Researcher: The target is a thioredoxin-like fold domain-containing protein from Atribacterota, possibly just one domain of it: MKVQVLGAGCKKCNLLYQNLKSFIEKNNLEAEIEYIDDLEKLLEAKVLMPPAVFIDGVKKSEGKTPTEAQFKEWFQLQ

The starting design is a 92-residue minibinder: SLVTRRQLRRAFRRSLNLILAGEDVAAAERLADEIQRMVDAFREQVRRRGPAAGADEEEEDPAMLFLDSPRDMQGTLRLHRVAIRRLRRAQQ

This is the structural model for those sequences.
């Protein structure tokens, strides 16, 4: 499972990445997470309101602060 | 009159929608110029009044917690301007 956080280097973009990374680790999920701040890659993904979260190439959020409940939903946890 | 974070976030959402539609590059450019003026005004507000100028507004828009500081806003606007420039080139 491939998790990508797309950001423009903002403080809250990085916080989202760290929170999601911690969530993955804490729940022992089999997921690789990366933070992408390359402008060309954001434009290719049509992300104009960072941050955005993609899981296996599917956009799960953009321009919002996902909740832990949403993290659980994305990873099918209870 | 004051420029709020809520107004700026709404303007950025409108800009996103224009860019994704790709049908009216001139409208997207005009909105980007308006957003620049709003960001400049907001930056000056924060400079004169300090961070407290924006505290109440952060509580009004929990769904849009990003685009919080003038630096974040300027960075996102730069991204929108690059996207708009690409749209214009595609029409040439």
């Amino acid at each position: 499972m491939k998790v990508q956080v797309l950001g423009a280097g903002c403080k809250k973009c990085n916080l989202l990445y760290q929170n999601l990374k911690s969530f993955i680790e804490k729940n022992n999920l089999e997921a690789e997470i990366e933070y992408i701040d390359d402008l060309e890659k954001l434009l290719e993904a049509k992300v104009l309101m960072p941050p955005a979260v993609f899981i296996d190439g599917v956009k799960k959020s953009e321009g919002k602060t996902p909740t832990e409940a949403q993290f659980k939903e994305w990873f099918q946890l209870q | 009159s004051l420029v709020t974070r809520r107004q700026l976030r709404r303007a950025f959402r409108r800009s996103l929608n224009l860019i994704l539609a790709g049908e009216d590059v001139a409208a997207a450019e005009r909105l980007a110029d308006e957003i620049q003026r709003m960001v400049d005004a907001f930056r000056e507000q924060v400079r004169r009044r300090g961070p407290a100028a924006g505290a109440d507004e952060e509580e009004e828009d929990p769904a849009m917690l990003f685009l919080d500081s003038p630096r974040d806003m300027q960075g996102t606007l730069r991204l929108h301007r690059v996207a708009i420039r690409r749209l214009r080139r595609a029409q040439q």

How does it sit on the target?

Modeller: The structures and binding effects here are all model predictions, and experiments might show something different. The binder's first and third helices cover a hydrophobic patch formed by target Leu39, Leu43, Leu48, Met49 and Pro50. A binder loop lies against target Lys12, Pro51 and the stretch from Gly63 to Thr65. Salt bridges join binder Asp68 to target Lys12, and binder Arg86 to target Glu40.

Researcher: Binder His80, in the third helix, rests on target Leu48 and hydrogen-bonds to its backbone. What is the predicted effect of H80L on binding?

Modeller: Negative. The design has no reliable pose. A leucine side chain cannot form that hydrogen bond, which probably helps position the helix.

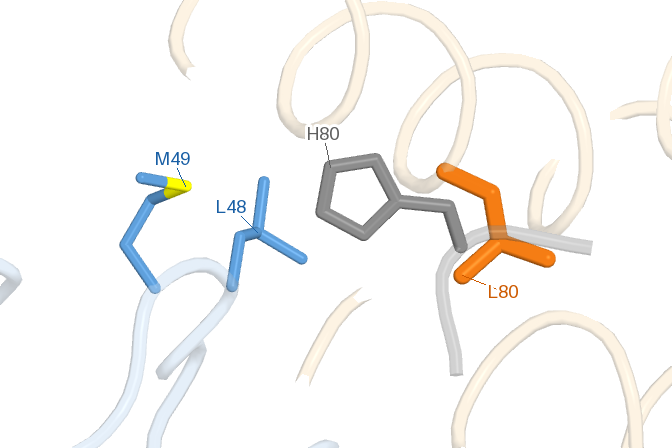
H80L is shown beside target Leu48 and Met49, with the old side chain gray, the new one orange and target residues blue. Each close-up shows one of several predicted models, with close polar atoms joined by dashes; the text goes by what most predictions agree on, which may be fewer bonds.

Researcher: Next to it, binder Leu79 sits among target Leu39, Leu43, Leu48 and Pro50. Would L79Y disrupt binding?

Modeller: Yes, predicted binding is disrupted. The binder's placement becomes uncertain, perhaps because tyrosine's large ring and polar hydroxyl fit poorly among those nonpolar residues.

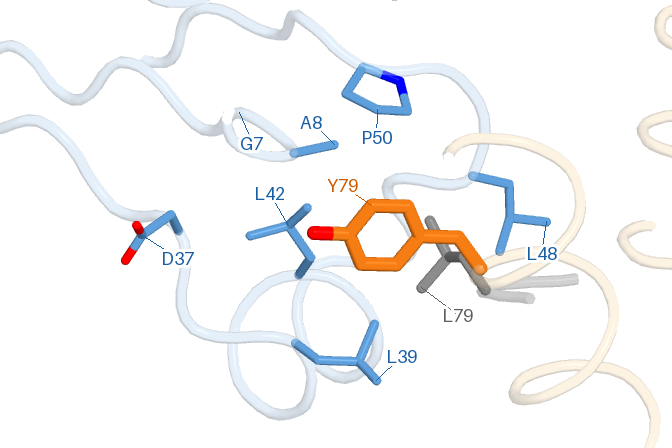
L79Y is shown with target residues including Leu39, Leu42, Leu48 and Pro50.

Researcher: In the binder loop, Leu65 hydrogen-bonds through its backbone to target Lys12. Does L65M compromise binding relative to the running best?

Modeller: No, it is predicted to match it, so the starting design stays. Methionine keeps the bond, as one might expect when the backbone supplies it.

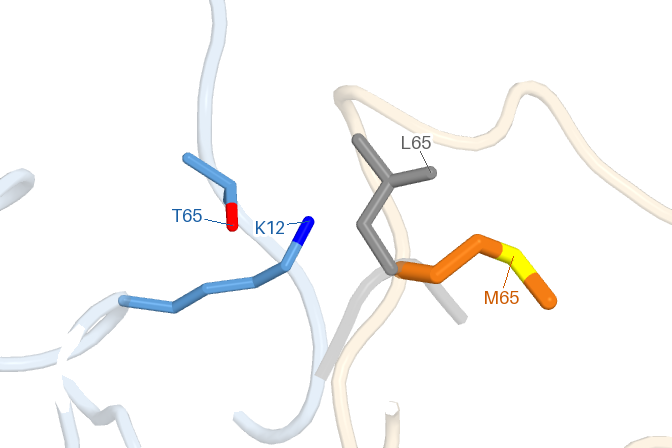
L65M is shown near target Lys12 and Thr65.

Researcher: Binder Phe66, also in the loop, touches target Lys12, Pro51, Gly63, Lys64 and Thr65. Does F66A strengthen binding?

Modeller: Yes, it strengthens predicted binding, and this design becomes the running best. Alanine lies against target Gly63, and their backbones form a hydrogen bond. Removing the ring may let the main chains approach each other, which could be worth more than the broader contact.

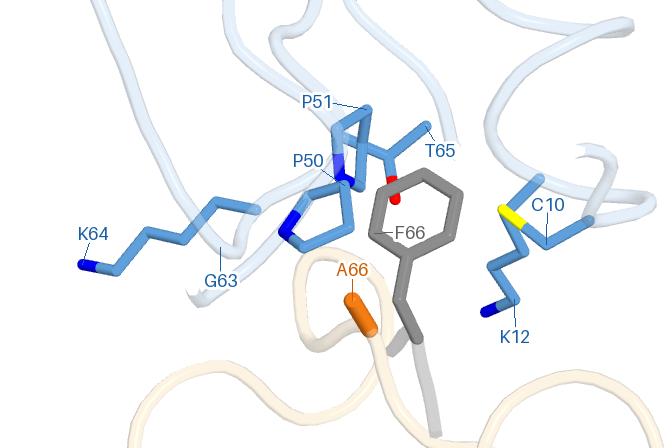
F66A is shown with target residues including Lys12, Pro51 and Gly63.

Researcher: With F66A in place, binder Leu79 contacts target Leu42, Leu43, Leu48 and Pro50. What is the effect of L79A?

Modeller: Strongly negative in the prediction, with no dependable pose. A methyl group is probably too short to fill the hydrophobic space that leucine occupies.

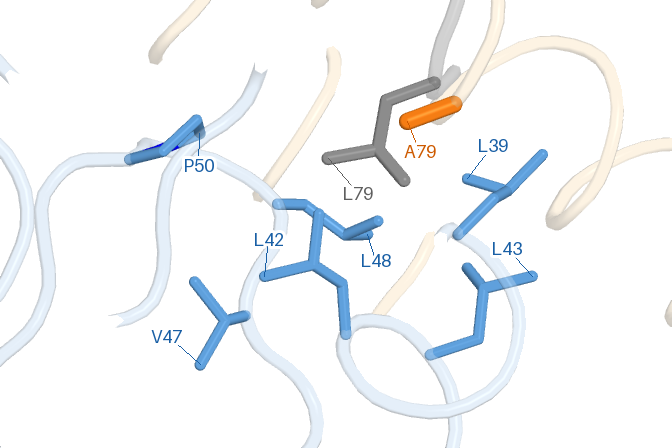
L79A is shown with target residues including Leu42, Leu43, Leu48 and Pro50.

Researcher: Binder Leu20, in the first helix, only grazes target Leu48. Would L20F disrupt binding?

Modeller: No, modelled binding looks undisturbed, and the running best stays. Phenylalanine reaches target Lys46 and Leu48, and binder Leu16 gains contact with target Met49. However, binder Arg78 and Val82 lose their packing against target Leu39 and Leu43 respectively, so gains and losses may cancel.

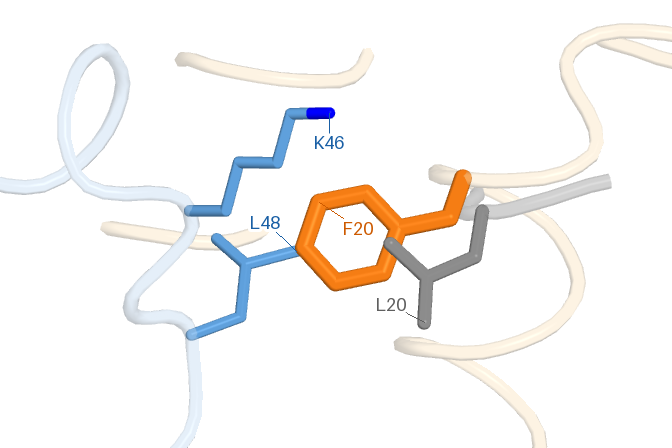
L20F is shown beside target Lys46 and Leu48.

Researcher: Binder Asp68, in the loop, lies against target Lys12. Does D68I compromise binding relative to the running best?

Modeller: Yes, it is predicted to compromise it, and no clear pose emerges. Isoleucine removes a negative charge beside the positive lysine, a plausible cost.

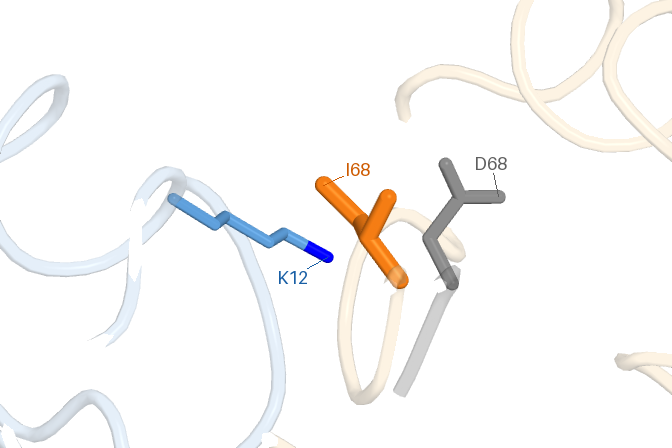
D68I is shown beside target Lys12.

Researcher: In the binder's third helix, Asp72 touches target Cys10, while Leu79 sits in the hydrophobic patch. Do D72M and L79G together strengthen binding?

Modeller: No, predicted binding gets far weaker, and the binder cannot be placed reliably. Glycine removes the leucine's packing and tends to destabilize helices. That fits the L79A result, though the share due to D72M is unknown.

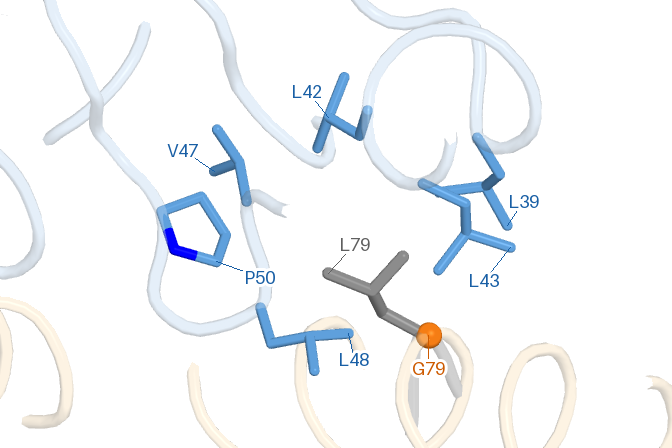
L79G is shown with the variant laid onto the earlier design's pose, near target Leu42, Leu43, Leu48 and Pro50.

Researcher: Binder Leu65 still has its backbone hydrogen bond to target Lys12. What effect does L65A have?

Modeller: A large positive one on predicted binding, so it joins F66A in the running best. Alanine itself makes no stable target contact. Elsewhere, binder Leu16, Leu20 and Pro62 gain contact with target Met49, Leu48 and Lys64 respectively, while binder Phe12 and Ala66 lose packing against target Met49 and Gly63. Since methionine here changes little, a small side chain may be what lets the binder settle differently, but the local contacts don't explain the gain.

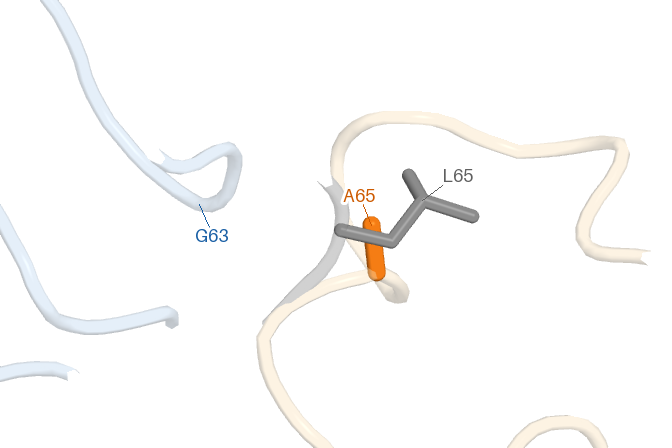
L65A is shown near target Gly63.

Researcher: In the third helix, binder Arg71 rests against target Lys11, and binder Arg78 hydrogen-bonds to the backbone of target Ala8. Would R71E with R78A disrupt binding?

Modeller: No, the pair enhances predicted binding, and both mutations are carried forward. Glu71 only brushes target Cys10, Ala78 scarcely reaches target Leu39, and binder Pro62 loses its packing against target Lys64. Less positive charge near target Lys11 and Lys12 may help, although neither mutation can be credited alone.

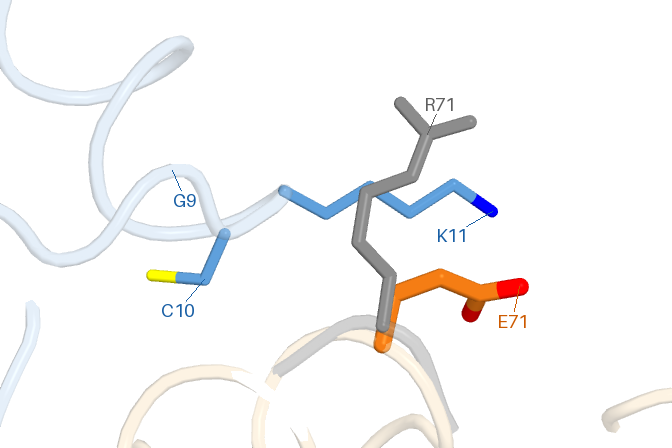
R71E is shown near target Gly9, Cys10 and Lys11.

Researcher: Binder Ala66 now touches target Lys12, Pro51 and Gly63, keeping its backbone bond to Gly63. Binder Ala83, in the third helix, touches target Leu43. Do A66E and A83Y compromise binding relative to the running best?

Modeller: Yes, severely, according to the prediction. Glu66 lies along target Gly63 to Thr65 and hydrogen-bonds to Lys12 and Thr65, but lacks the Gly63 backbone bond. Tyr83 contacts target Leu43, Val47 and Leu48, bonding to the Val47 backbone. Binder Asp72 trades target Cys10 for a salt bridge with Lys12, while binder Ile19 and Asp68 lose packing against target Leu48 and Lys12. The larger side chains may displace the binder, but their effects aren't separated.

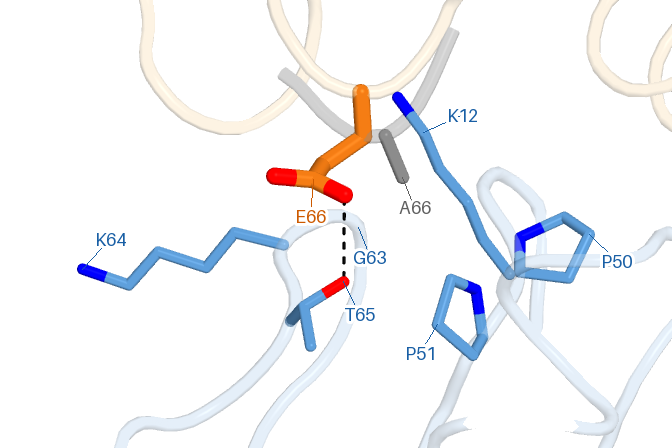
A66E is shown with target residues including Lys12, Gly63, Lys64 and Thr65.

Researcher: Does A83M alone, replacing that same alanine against target Leu43, strengthen binding?

Modeller: No, computed binding gets much weaker. Methionine touches both target Leu43 and Leu48, so the contacts offer no obvious cause. The helix may need a small residue here to lie close to the target, which would also fit the design containing tyrosine.

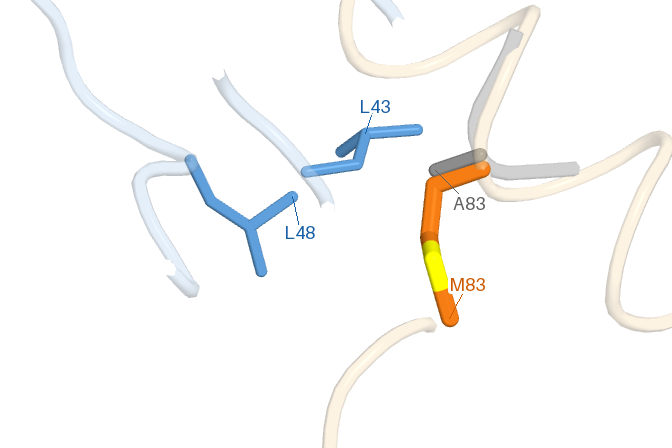
A83M is shown beside target Leu43 and Leu48.

Researcher: Binder Thr76, in the third helix, leans on target Met49. What is the effect of T76N?

Modeller: Strongly negative for predicted binding. Asparagine only skims target Leu48, Met49 and Pro50. Binder Leu20 loses target Leu48, and binder Ala66 loses both its contact with target Lys12 and its bond to Gly63. Threonine's methyl group probably suits this nonpolar surface better than an amide does.

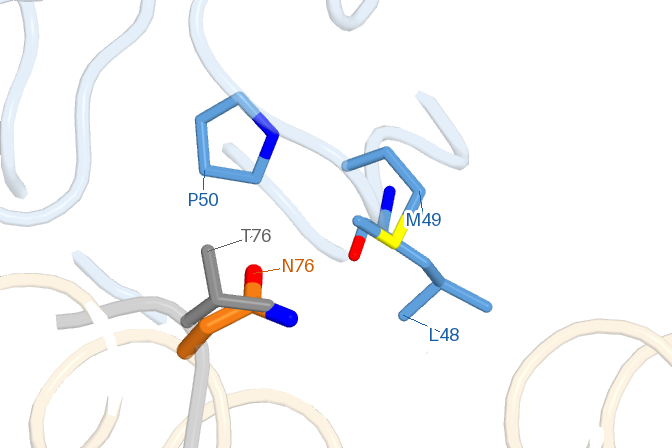
T76N is shown with target Leu48, Met49 and Pro50.

Researcher: Binder Asp68 forms a salt bridge with target Lys12, and binder Val82, in the third helix, contacts target Leu39 and Leu43. Would D68A with V82A disrupt binding?

Modeller: Yes, modelled binding is badly disrupted. Ala68 still touches the lysine but cannot pair with its charge, and Ala82 hardly reaches target Leu43. The binder loop shifts, with Ala65 meeting target Pro51 and Lys64, and Ala66 exchanging target Lys12 and the Gly63 bond for Met49. Binder Leu20 also loses target Leu48. Both the lost charge and the lost packing could contribute.

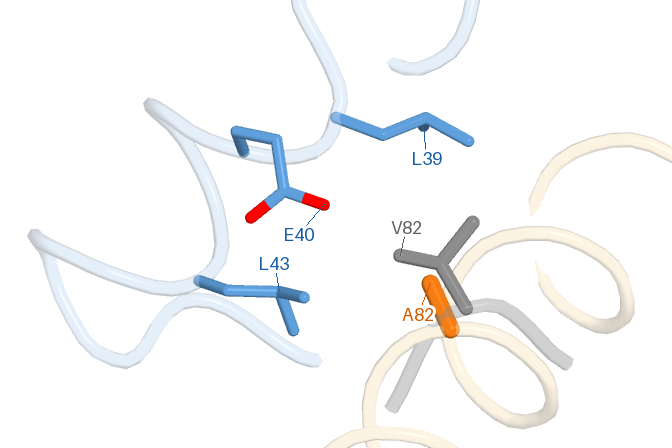
V82A is shown near target Leu39, Glu40 and Leu43.

Researcher: Binder Leu67, in the loop, rests on target Met49. Does L67F compromise binding relative to the running best?

Modeller: Yes, by a large predicted margin. Phenylalanine keeps that contact, and binder Phe12 gains it while binder Met64 loses it. Binder Ala63 meets target Lys64 and bonds to the Thr65 backbone, but binder Ala66 loses target Lys12 and the Gly63 bond. The ring seems to push the loop into a less favorable arrangement.

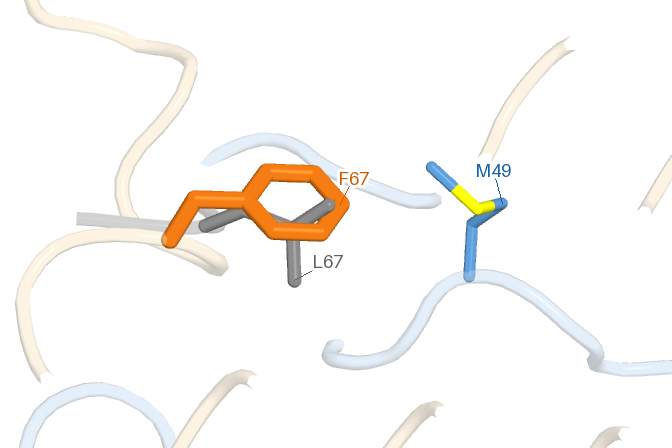
L67F is shown beside target Met49.

Researcher: Binder Arg86, late in the third helix, pairs with target Glu40 and touches Leu43. Does R86N strengthen binding?

Modeller: No, predicted binding stays about the same, so arginine remains. Asparagine hydrogen-bonds to target Glu40, suggesting that a neutral polar contact can stand in for this salt bridge.

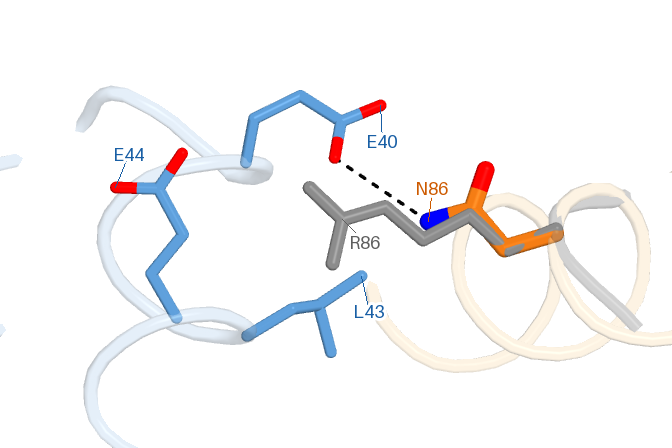
R86N is shown with target Glu40, Leu43 and Glu44.

Researcher: Binder Ala78 makes only glancing contact with target Leu39. What is the expected effect of A78V?

Modeller: Neutral, and alanine stays. Valine's contact with that leucine is just as marginal, so it probably buries little extra surface.

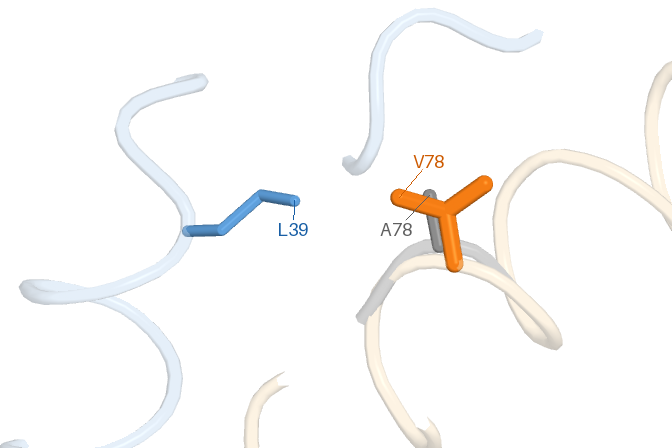
A78V is shown near target Leu39.

Researcher: Binder Pro62, in the loop, lightly brushes target Gly63 and Lys64. Would P62Y disrupt binding?

Modeller: Yes, predicted binding falls sharply. Tyrosine only grazes target Gly63 to Thr65. Binder Ala65 meets target Pro51 and takes over the Gly63 backbone bond from binder Ala66, which moves from target Lys12 to Met49. Binder Met64 loses its contact with that methionine. Proline's rigidity may therefore keep the loop in register.

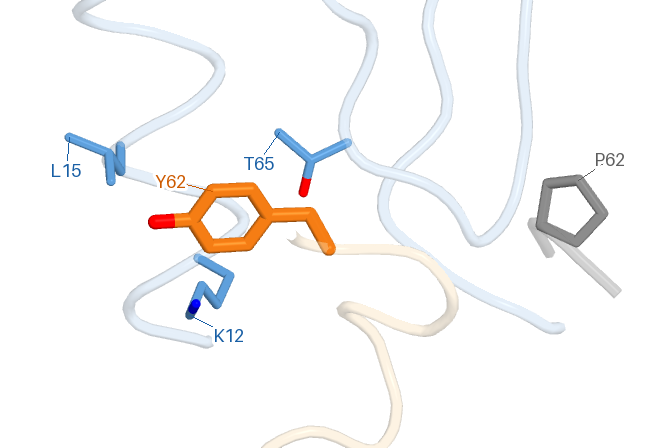
P62Y is shown with the old binder laid onto the new pose, near target Lys12, Leu15 and Thr65.

Researcher: Binder Ala66 touches target Lys12 and Pro51 and bonds to Gly63, while binder Leu79 contacts target Leu39, Leu42, Leu43, Leu48 and Pro50. Do A66E and L79V compromise binding relative to the running best?

Modeller: Yes, they are predicted to compromise it. Val79 retains only target Leu48 and Pro50. Glu66 gains a salt bridge with target Lys12 and hydrogen bonds to Thr65, but lacks the Gly63 bond. Binder Asp72 leaves target Cys10 and replaces binder Asp68 at target Lys12, while binder Pro62 and Ala63 meet target Lys64 and Gly63. The new contacts apparently fail to offset the losses, though neither mutation is isolated.

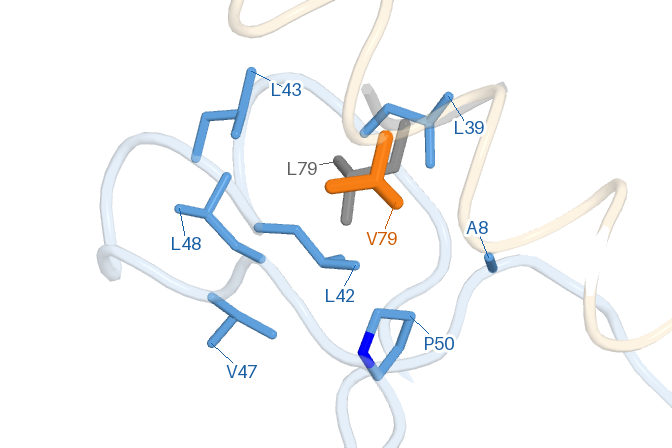
L79V is shown with target residues including Leu39, Leu42, Leu43, Leu48 and Pro50.

Researcher: Which design is best overall?

Modeller: The one carrying L65A, F66A, R71E and R78A. Its predicted binding is far better than the starting design's, and its interface is modelled with confidence: SLVTRRQLRRAFRRSLNLILAGEDVAAAERLADEIQRMVDAFREQVRRRGPAAGADEEEEDPAMAALDSPEDMQGTLALHRVAIRRLRRAQQ

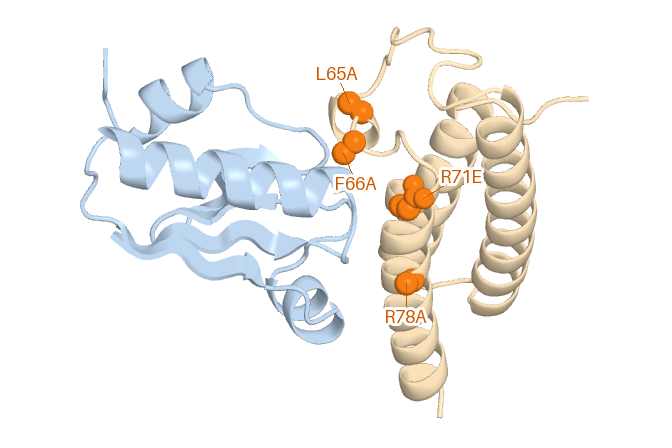
The whole final complex is shown with the target pale blue, the binder pale orange and the side chains that differ from the start as orange spheres.

Researcher: What does this target want from a binder?

Modeller: The predictions favor closely fitted nonpolar groups over the target's leucines and Met49. On the binder's third helix, that means leucine at 79, threonine at 76, a small alanine at 83 and probably valine at 82, with His80 bonding to the backbone of target Leu48. Binder Leu16, Ile19 and Leu20 add hydrophobic cover from the first helix.

In the binder loop, they favor alanines at 65 and 66, proline at 62 and leucine at 67, apparently to align the Ala66 backbone with target Gly63. They also favor an acidic Asp68 facing target Lys12, and possibly less positive charge nearby. Binder positions 20, 78 and 86 tolerate some variation. The changes they disfavor are resizing Leu79, enlarging Ala83, putting an amide at 76, removing the polar groups of His80 or Asp68, and placing aromatic rings at 62, 66 or 67, even when a larger side chain touches more of the target.